# A Nanobody Against a Stress-Response Barrel Protein

The target is a stress-response A/B barrel domain-containing protein from Bacteroides reticulotermitis, possibly a single domain of it. The site is a pair of helices with an adjoining loop and strand, where small nonpolar side chains lie among charged and polar ones. All structures and binding outcomes here are computer predictions, not measurements.

Target sequence: MYRHIFNGVVKEGISEETIEARLDALQVLKTLPQAKSVTIGRNLQWYTPQEVLIVIADFKNKSDWEAFVTSAEHTALDEVASEVFDLEKSCGYQIEY

Starting nanobody: QVQLVETGGGLVQAGGSLRLSCAASGNLDNINFYGWFRQAPGKQRELVAAIFTDGFTIYADSVKGRFTISRDNTKGSVYLQMNSLKPEDTAVYYCAAFERRSYDDDTVYWGRGTQVTVSS

Predicted structure:
């Protein structure tokens, strides 16, 4: 199994309304059949006081991950990502487990 | 529970237009977004367009500038206006509604689909 983890660091000055709207838009990724699971959440800041939206998606194989990240859903979100996310501080990681 | 019924599919010549309608009924209070998806034979279902409760929309690159998703909140209806149709748009088109009731309690409702066939 493979786990993809995206940490989208929110730019300074983004309103609460915009953050929540972007969190809602990310839910479209849960409709992608290539992922075994998709969890999307907002950092509660219990430890690190940073506004981060987090996407965690699990895949059976790399080709399913490739289909997920090249999907229309993912591509459309990428096109507007810099409106909310600081792309220099945002990151994505993949692990095997 | 949510029910979705698509209408408006059919046969059309390339360059033509169709308007798909999706009637949503049941408890719609927790619908996060509605979408149109399509599936051609031998291919996986793909997003065409989605509309969120705040009016934000997303579109697949292949349909941008040609298709428009819209919603009538008072009627519980979702529409897809399809212009400049191409043979590669041929597919069964599905309406979907995404319900999120809690952090891990998500449900996707699907319609039965409506066939769109674009002849060259």
């Amino acid at each position: 199994m493979y786990r993809h983890i995206f940490n989208g660091v929110v730019k300074e000055g983004i309103s609460e309304e915009t953050i929540e709207a972007r969190l809602d838009a990310l839910q479209v990724l849960k409709t992608l059949p290539q992922a075994k699971s998709v969890t999307i959440g907002r950092n509660l800041q219990w430890y690190t006081p940073q506004e981060v939206l987090i996407v965690i998606a699990d895949f059976k194989n790399k080709s399913d991950w490739e289909a997920f990240v090249t999907s229309a859903e993912h591509t459309a979100l990428d096109e507007v990502a810099s409106e909310v996310f600081d792309l220099e501080k945002s990151c994505g990681y993949q692990i095997e487990y | 529970q949510v029910q979705l019924v698509e209408t408006g599919g059919g046969l059309v010549q390339a360059g033509g237009s169709l308007r798909l309608s999706c009637a949503a009924s049941g408890n719609l209070d927790n619908i996060n977004f509605y979408g149109w998806f399509r599936q051609a034979p031998g291919k996986q279902r793909e997003l065409v367009a989605a509309i969120f409760t705040d009016g934000f929309t997303i579109y697949a690159d292949s349909v941008k500038g040609r298709f428009t998703i819209s919603r009538d909140n008072t009627k519980g209806s979702v529409y897809l206006q399809m212009n400049s149709l191409k043979p590669e748009d041929t597919a069964v088109y599905y309406c979907a509604a995404f319900e999120r009731r809690s952090y891990d309690d998500d449900t996707v409702y699907w319609g039965r689909g409506t066939q769109v066939t674009v002849s060259s």

Numbering runs sequentially along each chain rather than by an antibody scheme. Each design is built from and compared with the working design, the best so far.

## The loops around the target's Gln27

The first design puts isoleucine in place of the binder's Phe33 and histidine in place of its Arg100. Phe33, in CDR1, lies against the target's Gln27, Val28 and Thr31; Arg100, in CDR3, touches Gln27 near the like-charged Lys30. The pair ranks far worse. No reliable binding arrangement emerges, and neither swap can be blamed alone.

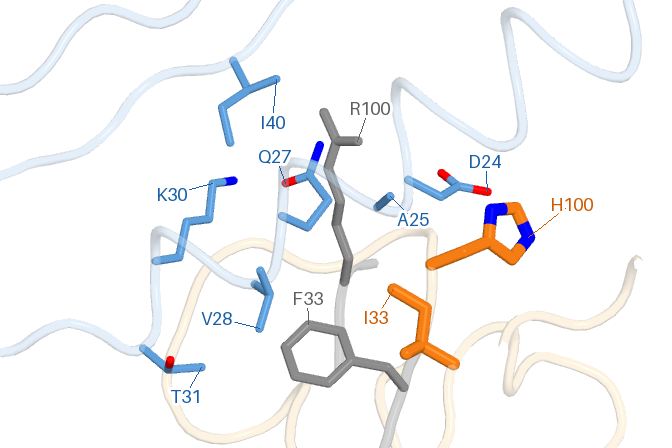
Isoleucine for Phe33 and histidine for Arg100 near the target's Gln27, Val28, Lys30 and Thr31, with old side chains gray, new ones orange and target residues blue. The close-ups each come from a single predicted structure, whose polar contacts are dashed; the text follows the consensus of the predictions, so the two can differ.

Next come tryptophan in place of Phe33 and isoleucine in place of Arg100, at the same spots beside the target's Gln27. This design also ranks far worse. Its placement is uncertain, so contacts offer no explanation.

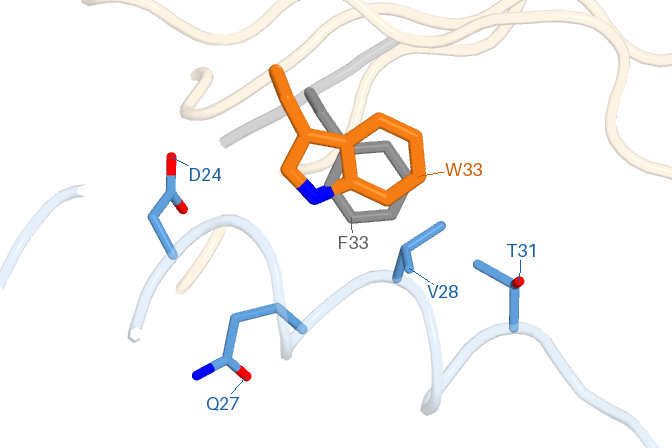
Tryptophan for Phe33, with the target's Asp24, Gln27, Val28 and Thr31.

Alanine in place of Arg100, on its own, removes the long side chain touching the target's Gln27. The ranking holds about level. Alanine makes no lasting contact, so arginine seems dispensable, which casts suspicion on the earlier swaps at binder position 33.

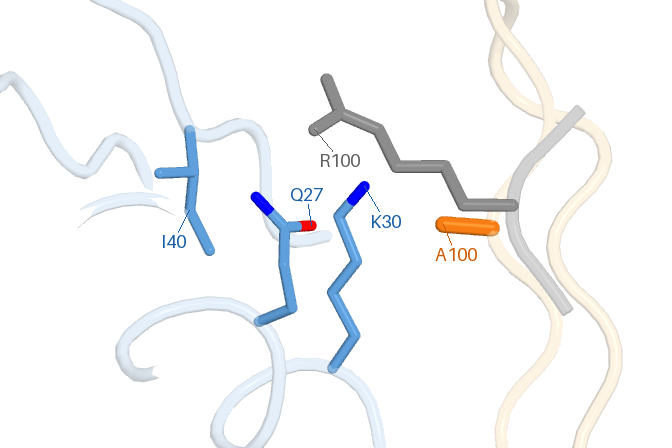
Alanine for Arg100, with the target's Gln27, Lys30 and Ile40.

Histidine in place of the binder's Asn32 changes another neighbor of the target's Gln27, and ranks about the same. Histidine hydrogen-bonds to the target's Asp24, but the binder's Ile58 and Arg100 each lose a contact, perhaps cancelling the gain.

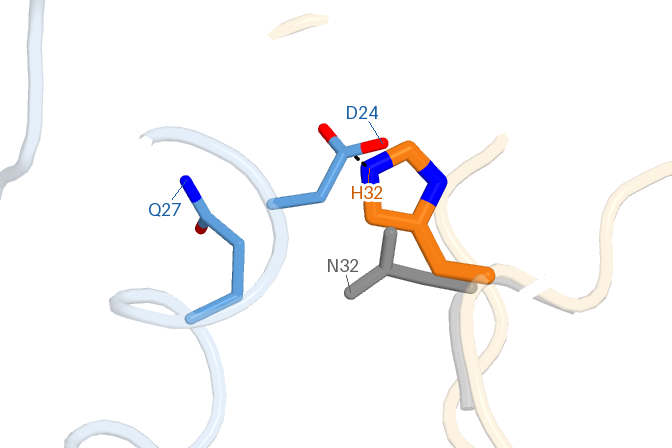
Histidine for Asn32, with the target's Asp24 and Gln27.

## The edges of the interface

Tyrosine in place of Phe56, which rests on the target's Ala25, comes with phenylalanine in place of Tyr103, which grazes the target's Lys30. The ranking scarcely moves. Tyr56 keeps the same partner and Phe103 meets the target's Thr39; adding one hydroxyl and removing another seems to matter little overall.

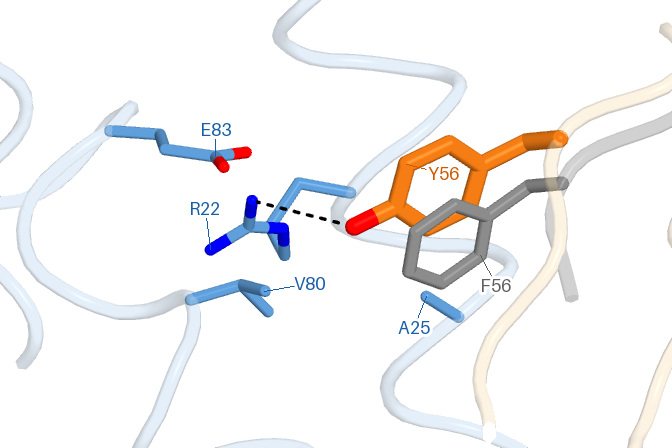
Tyrosine for Phe56, with the target's Arg22, Ala25, Val80 and Glu83.

## CDR3 and CDR1 near the target's Lys30

The binder's Phe98 lies against the target's Gln27 and Lys30, with Arg100 also on Gln27. Asparagine in place of Phe98 and serine in place of Arg100 rank worse. The complex is too uncertain to interpret, though the ring's packing may go uncompensated.

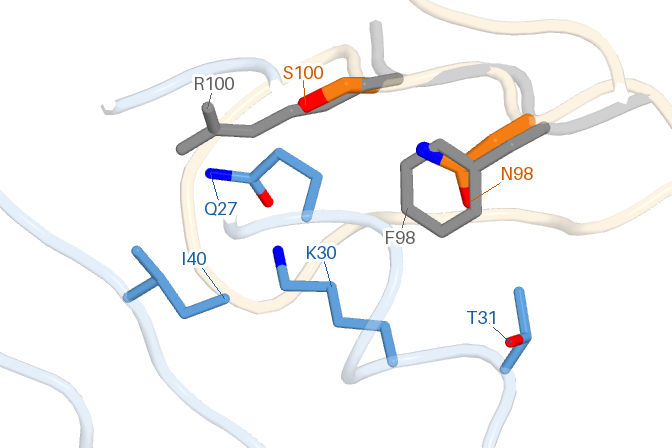
Asparagine for Phe98 and serine for Arg100, with the target's Gln27, Lys30, Thr31 and Ile40.

Another design has tryptophan in place of Phe33 and leucine in place of Phe98, changing both rings that flank the target's Gln27. It ranks worse. Trp33 keeps the target's Val28 and Thr31 but loses Gln27, while Leu98 keeps Gln27 but loses Lys30. Either loss could contribute.

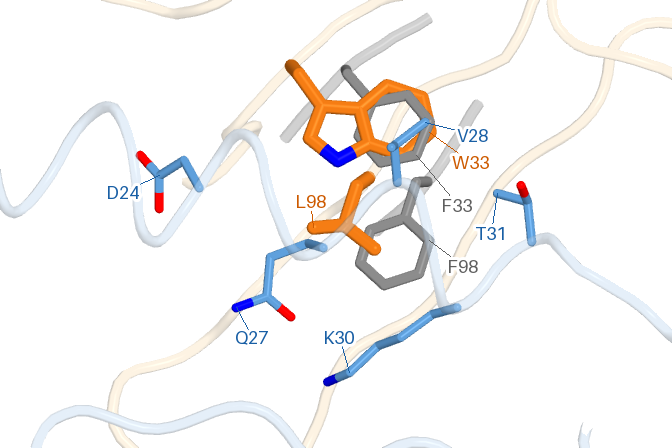
Tryptophan for Phe33 and leucine for Phe98, with the target's Asp24, Gln27, Val28, Lys30 and Thr31.

Glutamate in place of Phe98 and asparagine in place of Arg100 again alter the residues facing the target's Gln27 and Lys30. This pair ranks better and becomes the working design. Glu98 still touches Gln27 and forms a salt bridge with Lys30, while Asn100 hydrogen-bonds to the target's Asp24. The binder's Asn32 and Arg45 gain hydrogen bonds to the target backbone. Trading repulsion near the lysine for attraction plausibly helps, but the swaps share the credit.

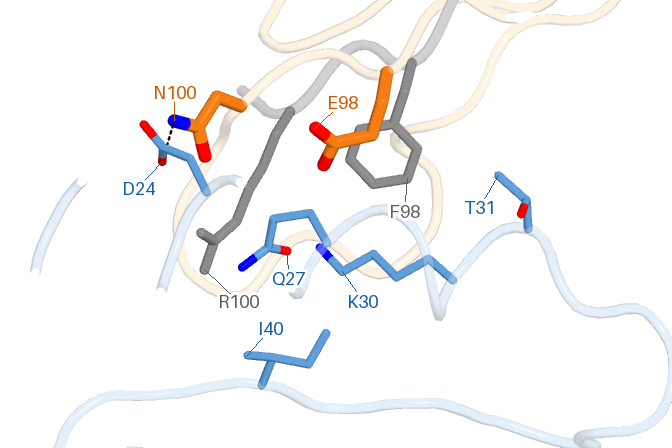
Glutamate for Phe98 and asparagine for Arg100, with the target's Asp24, Gln27, Lys30, Thr31 and Ile40.

Isoleucine in place of Phe33 now comes alone, replacing the ring on the target's Gln27, Val28 and Thr31. The design ranks far worse and has no dependable placement. With the tryptophan results, this suggests that the patch needs phenylalanine's flat shape and size, not just hydrophobicity.

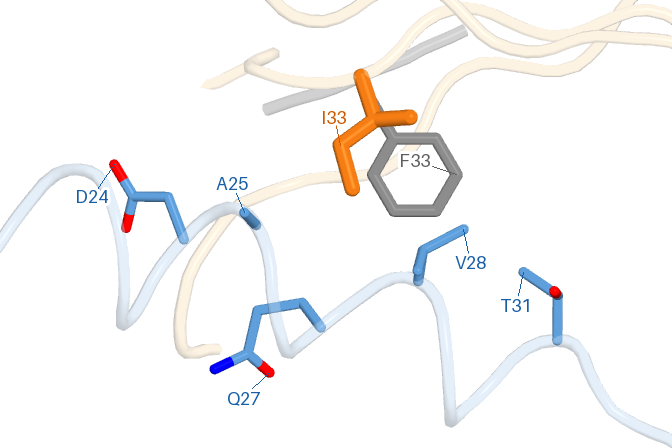
Isoleucine for Phe33, with the target's Asp24, Ala25, Gln27, Val28 and Thr31.

Aspartate in place of the binder's Glu99 and arginine in place of its Tyr103 change two residues with no lasting target contact. The result ranks better, and both swaps are carried forward. Neither new residue touches the target steadily, though the binder's Phe52 gains the target's Val28, and both a repulsion and a salt bridge at the target's Glu79 disappear. The contacts leave the improvement largely unexplained.

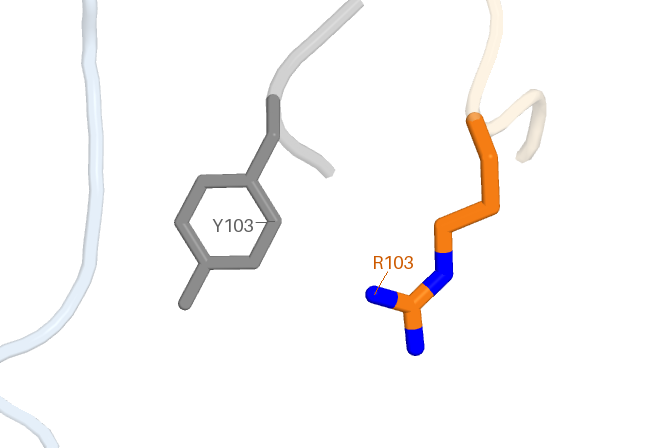
Arginine for Tyr103, with the old binder overlaid on the new pose and no target residue near enough to draw.

## CDR2 and its neighbors on the helices

The binder's Phe52 covers the target's Ala25 and Val28, and its Asp54 brushes Ala21. With valine in place of Phe52 and asparagine in place of Asp54, the design ranks far worse. The nanobody shifts: Val52 meets the target's Ala21, Asp24 and Ala25, and several framework contacts vanish. Valine may be too short to reach Val28.

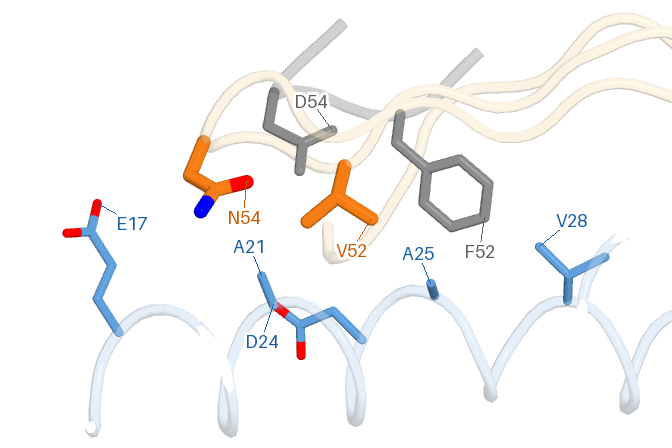
Valine for Phe52 and asparagine for Asp54, with the target's Glu17, Ala21, Asp24, Ala25 and Val28.

Tyrosine in place of Asn32, which hydrogen-bonds to the backbone of the target's Asp24, is paired with aspartate in place of Phe52, the ring over Ala25 and Val28. The ranking is far worse, with no trustworthy complex. A charge on that nonpolar patch could be costly, as could the bulkier tyrosine.

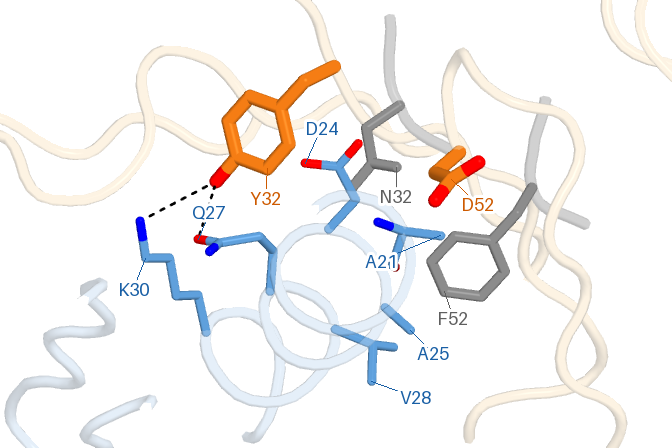
Tyrosine for Asn32 and aspartate for Phe52, with the target's Ala21, Asp24, Ala25, Gln27, Val28 and Lys30.

Tryptophan in place of Phe56 enlarges a ring that touches only the target's Ala25. It ranks better and joins the working design. The indole reaches the target's Ala76 and Leu77 as well, spanning both helices, while the binder's Asp105 and Val108 gain contacts. The wider nonpolar coverage, which tyrosine did not provide, probably explains the gain.

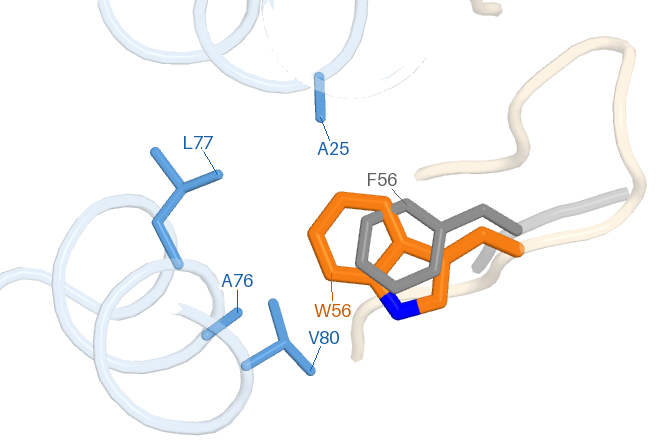
Tryptophan for Phe56, with the target's Ala25, Ala76, Leu77 and Val80.

Valine in place of Ile58 accompanies asparagine in place of Arg103. Ile58 touches the target's Val28 and Ala76, and Arg103 now forms salt bridges with its Glu20 and Asp24 and lies against Leu23. The design ranks about the same and is set aside. Val58 keeps only Ala76 and Asn103 has no steady partner, so those salt bridges seem to add little.

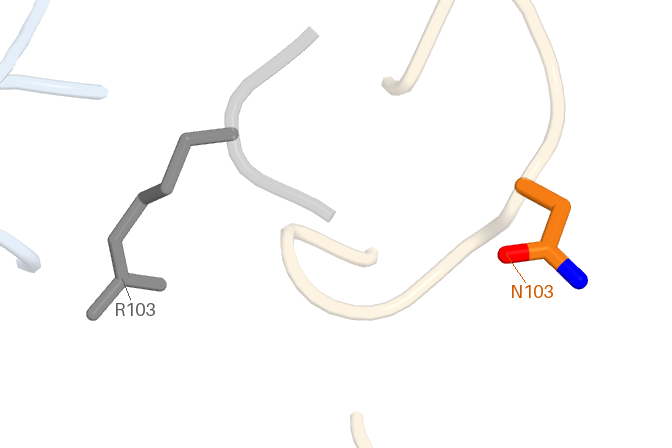
Asparagine for Arg103, with the old binder overlaid on the new pose and no target residue near enough to draw.

Asparagine in place of Phe52, alone, removes the ring from the target's Ala25 and Val28. It ranks far worse, and no convincing complex forms. Like the valine and aspartate designs, it points to a need for a large nonpolar side chain here.

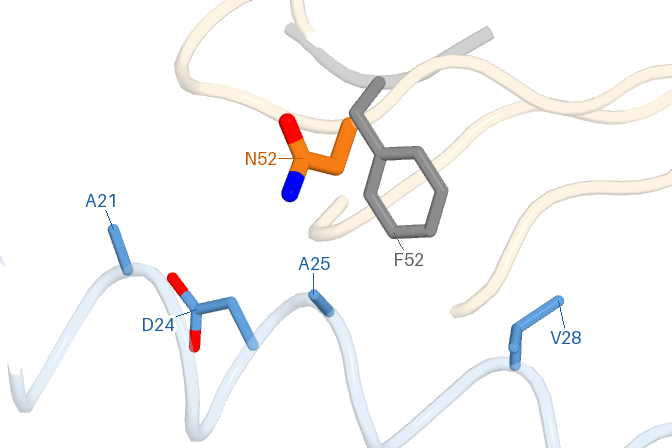
Asparagine for Phe52, with the target's Ala21, Asp24, Ala25 and Val28.

## The far side of CDR3

Phenylalanine in place of Arg103 removes the partner of the target's Glu20 and Asp24, while glycine in place of Val108 removes a side chain on its Lys30 and Thr31. Together they rank far worse. Phe103 moves to the target's Ile40 and Gly41, Gly108 makes no lasting contact, and packing is lost elsewhere. Since binder position 103 tolerates other residues, lost packing or added flexibility at 108 is the likelier cause, though unproven.

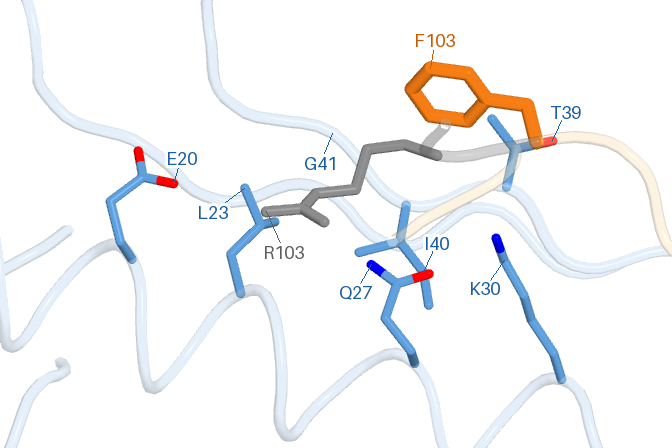
Phenylalanine for Arg103, with the target's Glu20, Leu23, Gln27, Lys30, Thr39, Ile40 and Gly41.

Aspartate in place of Ser102, which skims the target's Lys30, comes with leucine in place of Arg103, the partner of its Glu20 and Asp24. The ranking is essentially unchanged, and the working design stays. Neither new residue holds a contact, and the binder's Asp104 and Asp105 lose hydrogen bonds, again suggesting that this stretch contributes little.

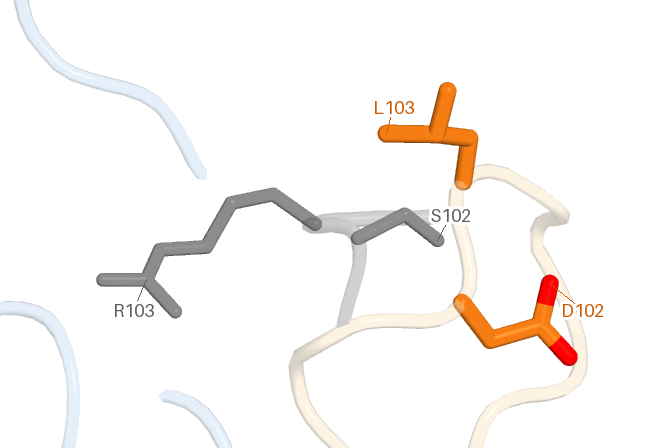
Leucine for Arg103 and aspartate for Ser102, with the old binder overlaid on the new pose and no target residue near enough to draw.

## The whole interface

The best design carries Trp56, Glu98, Asp99, Asn100 and Arg103. It ranks far better than the start, and its interface is predicted with confidence.

Final nanobody: QVQLVETGGGLVQAGGSLRLSCAASGNLDNINFYGWFRQAPGKQRELVAAIFTDGWTIYADSVKGRFTISRDNTKGSVYLQMNSLKPEDTAVYYCAAEDNRSRDDDTVYWGRGTQVTVSS

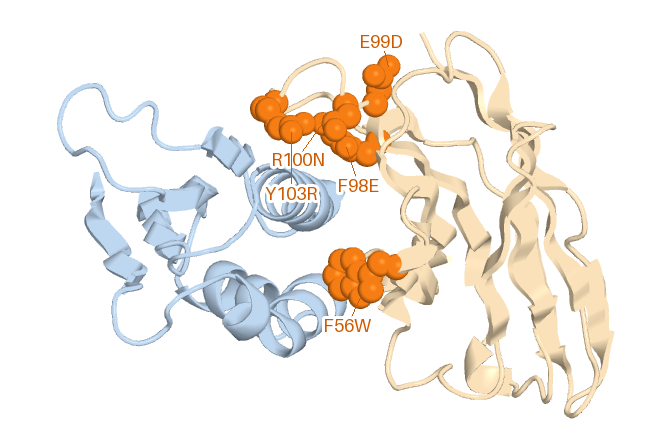
The final complex, with the target pale blue, the binder pale orange and side chains that differ from the start as orange spheres.

The predictions favor an aromatic core: binder Phe33 on the target's Gln27, Val28 and Thr31, Phe52 on its Ala25 and Val28, and Trp56 stretching from its Ala25 to Ala76 and Leu77. Beside this core they favor the binder's Glu98 and Asn100 as a pair, near the target's Gln27 and Asp24, although the salt bridge to Lys30 does not persist in the final model. Asp99 and Arg103 also help as a pair, yet position 103 accepts uncharged residues too. Val108, against the target's Lys30 and Thr31, is probably worth keeping. The predictions argue against resizing Phe33, against small or polar residues at binder position 52 and, less certainly, against glycine at 108.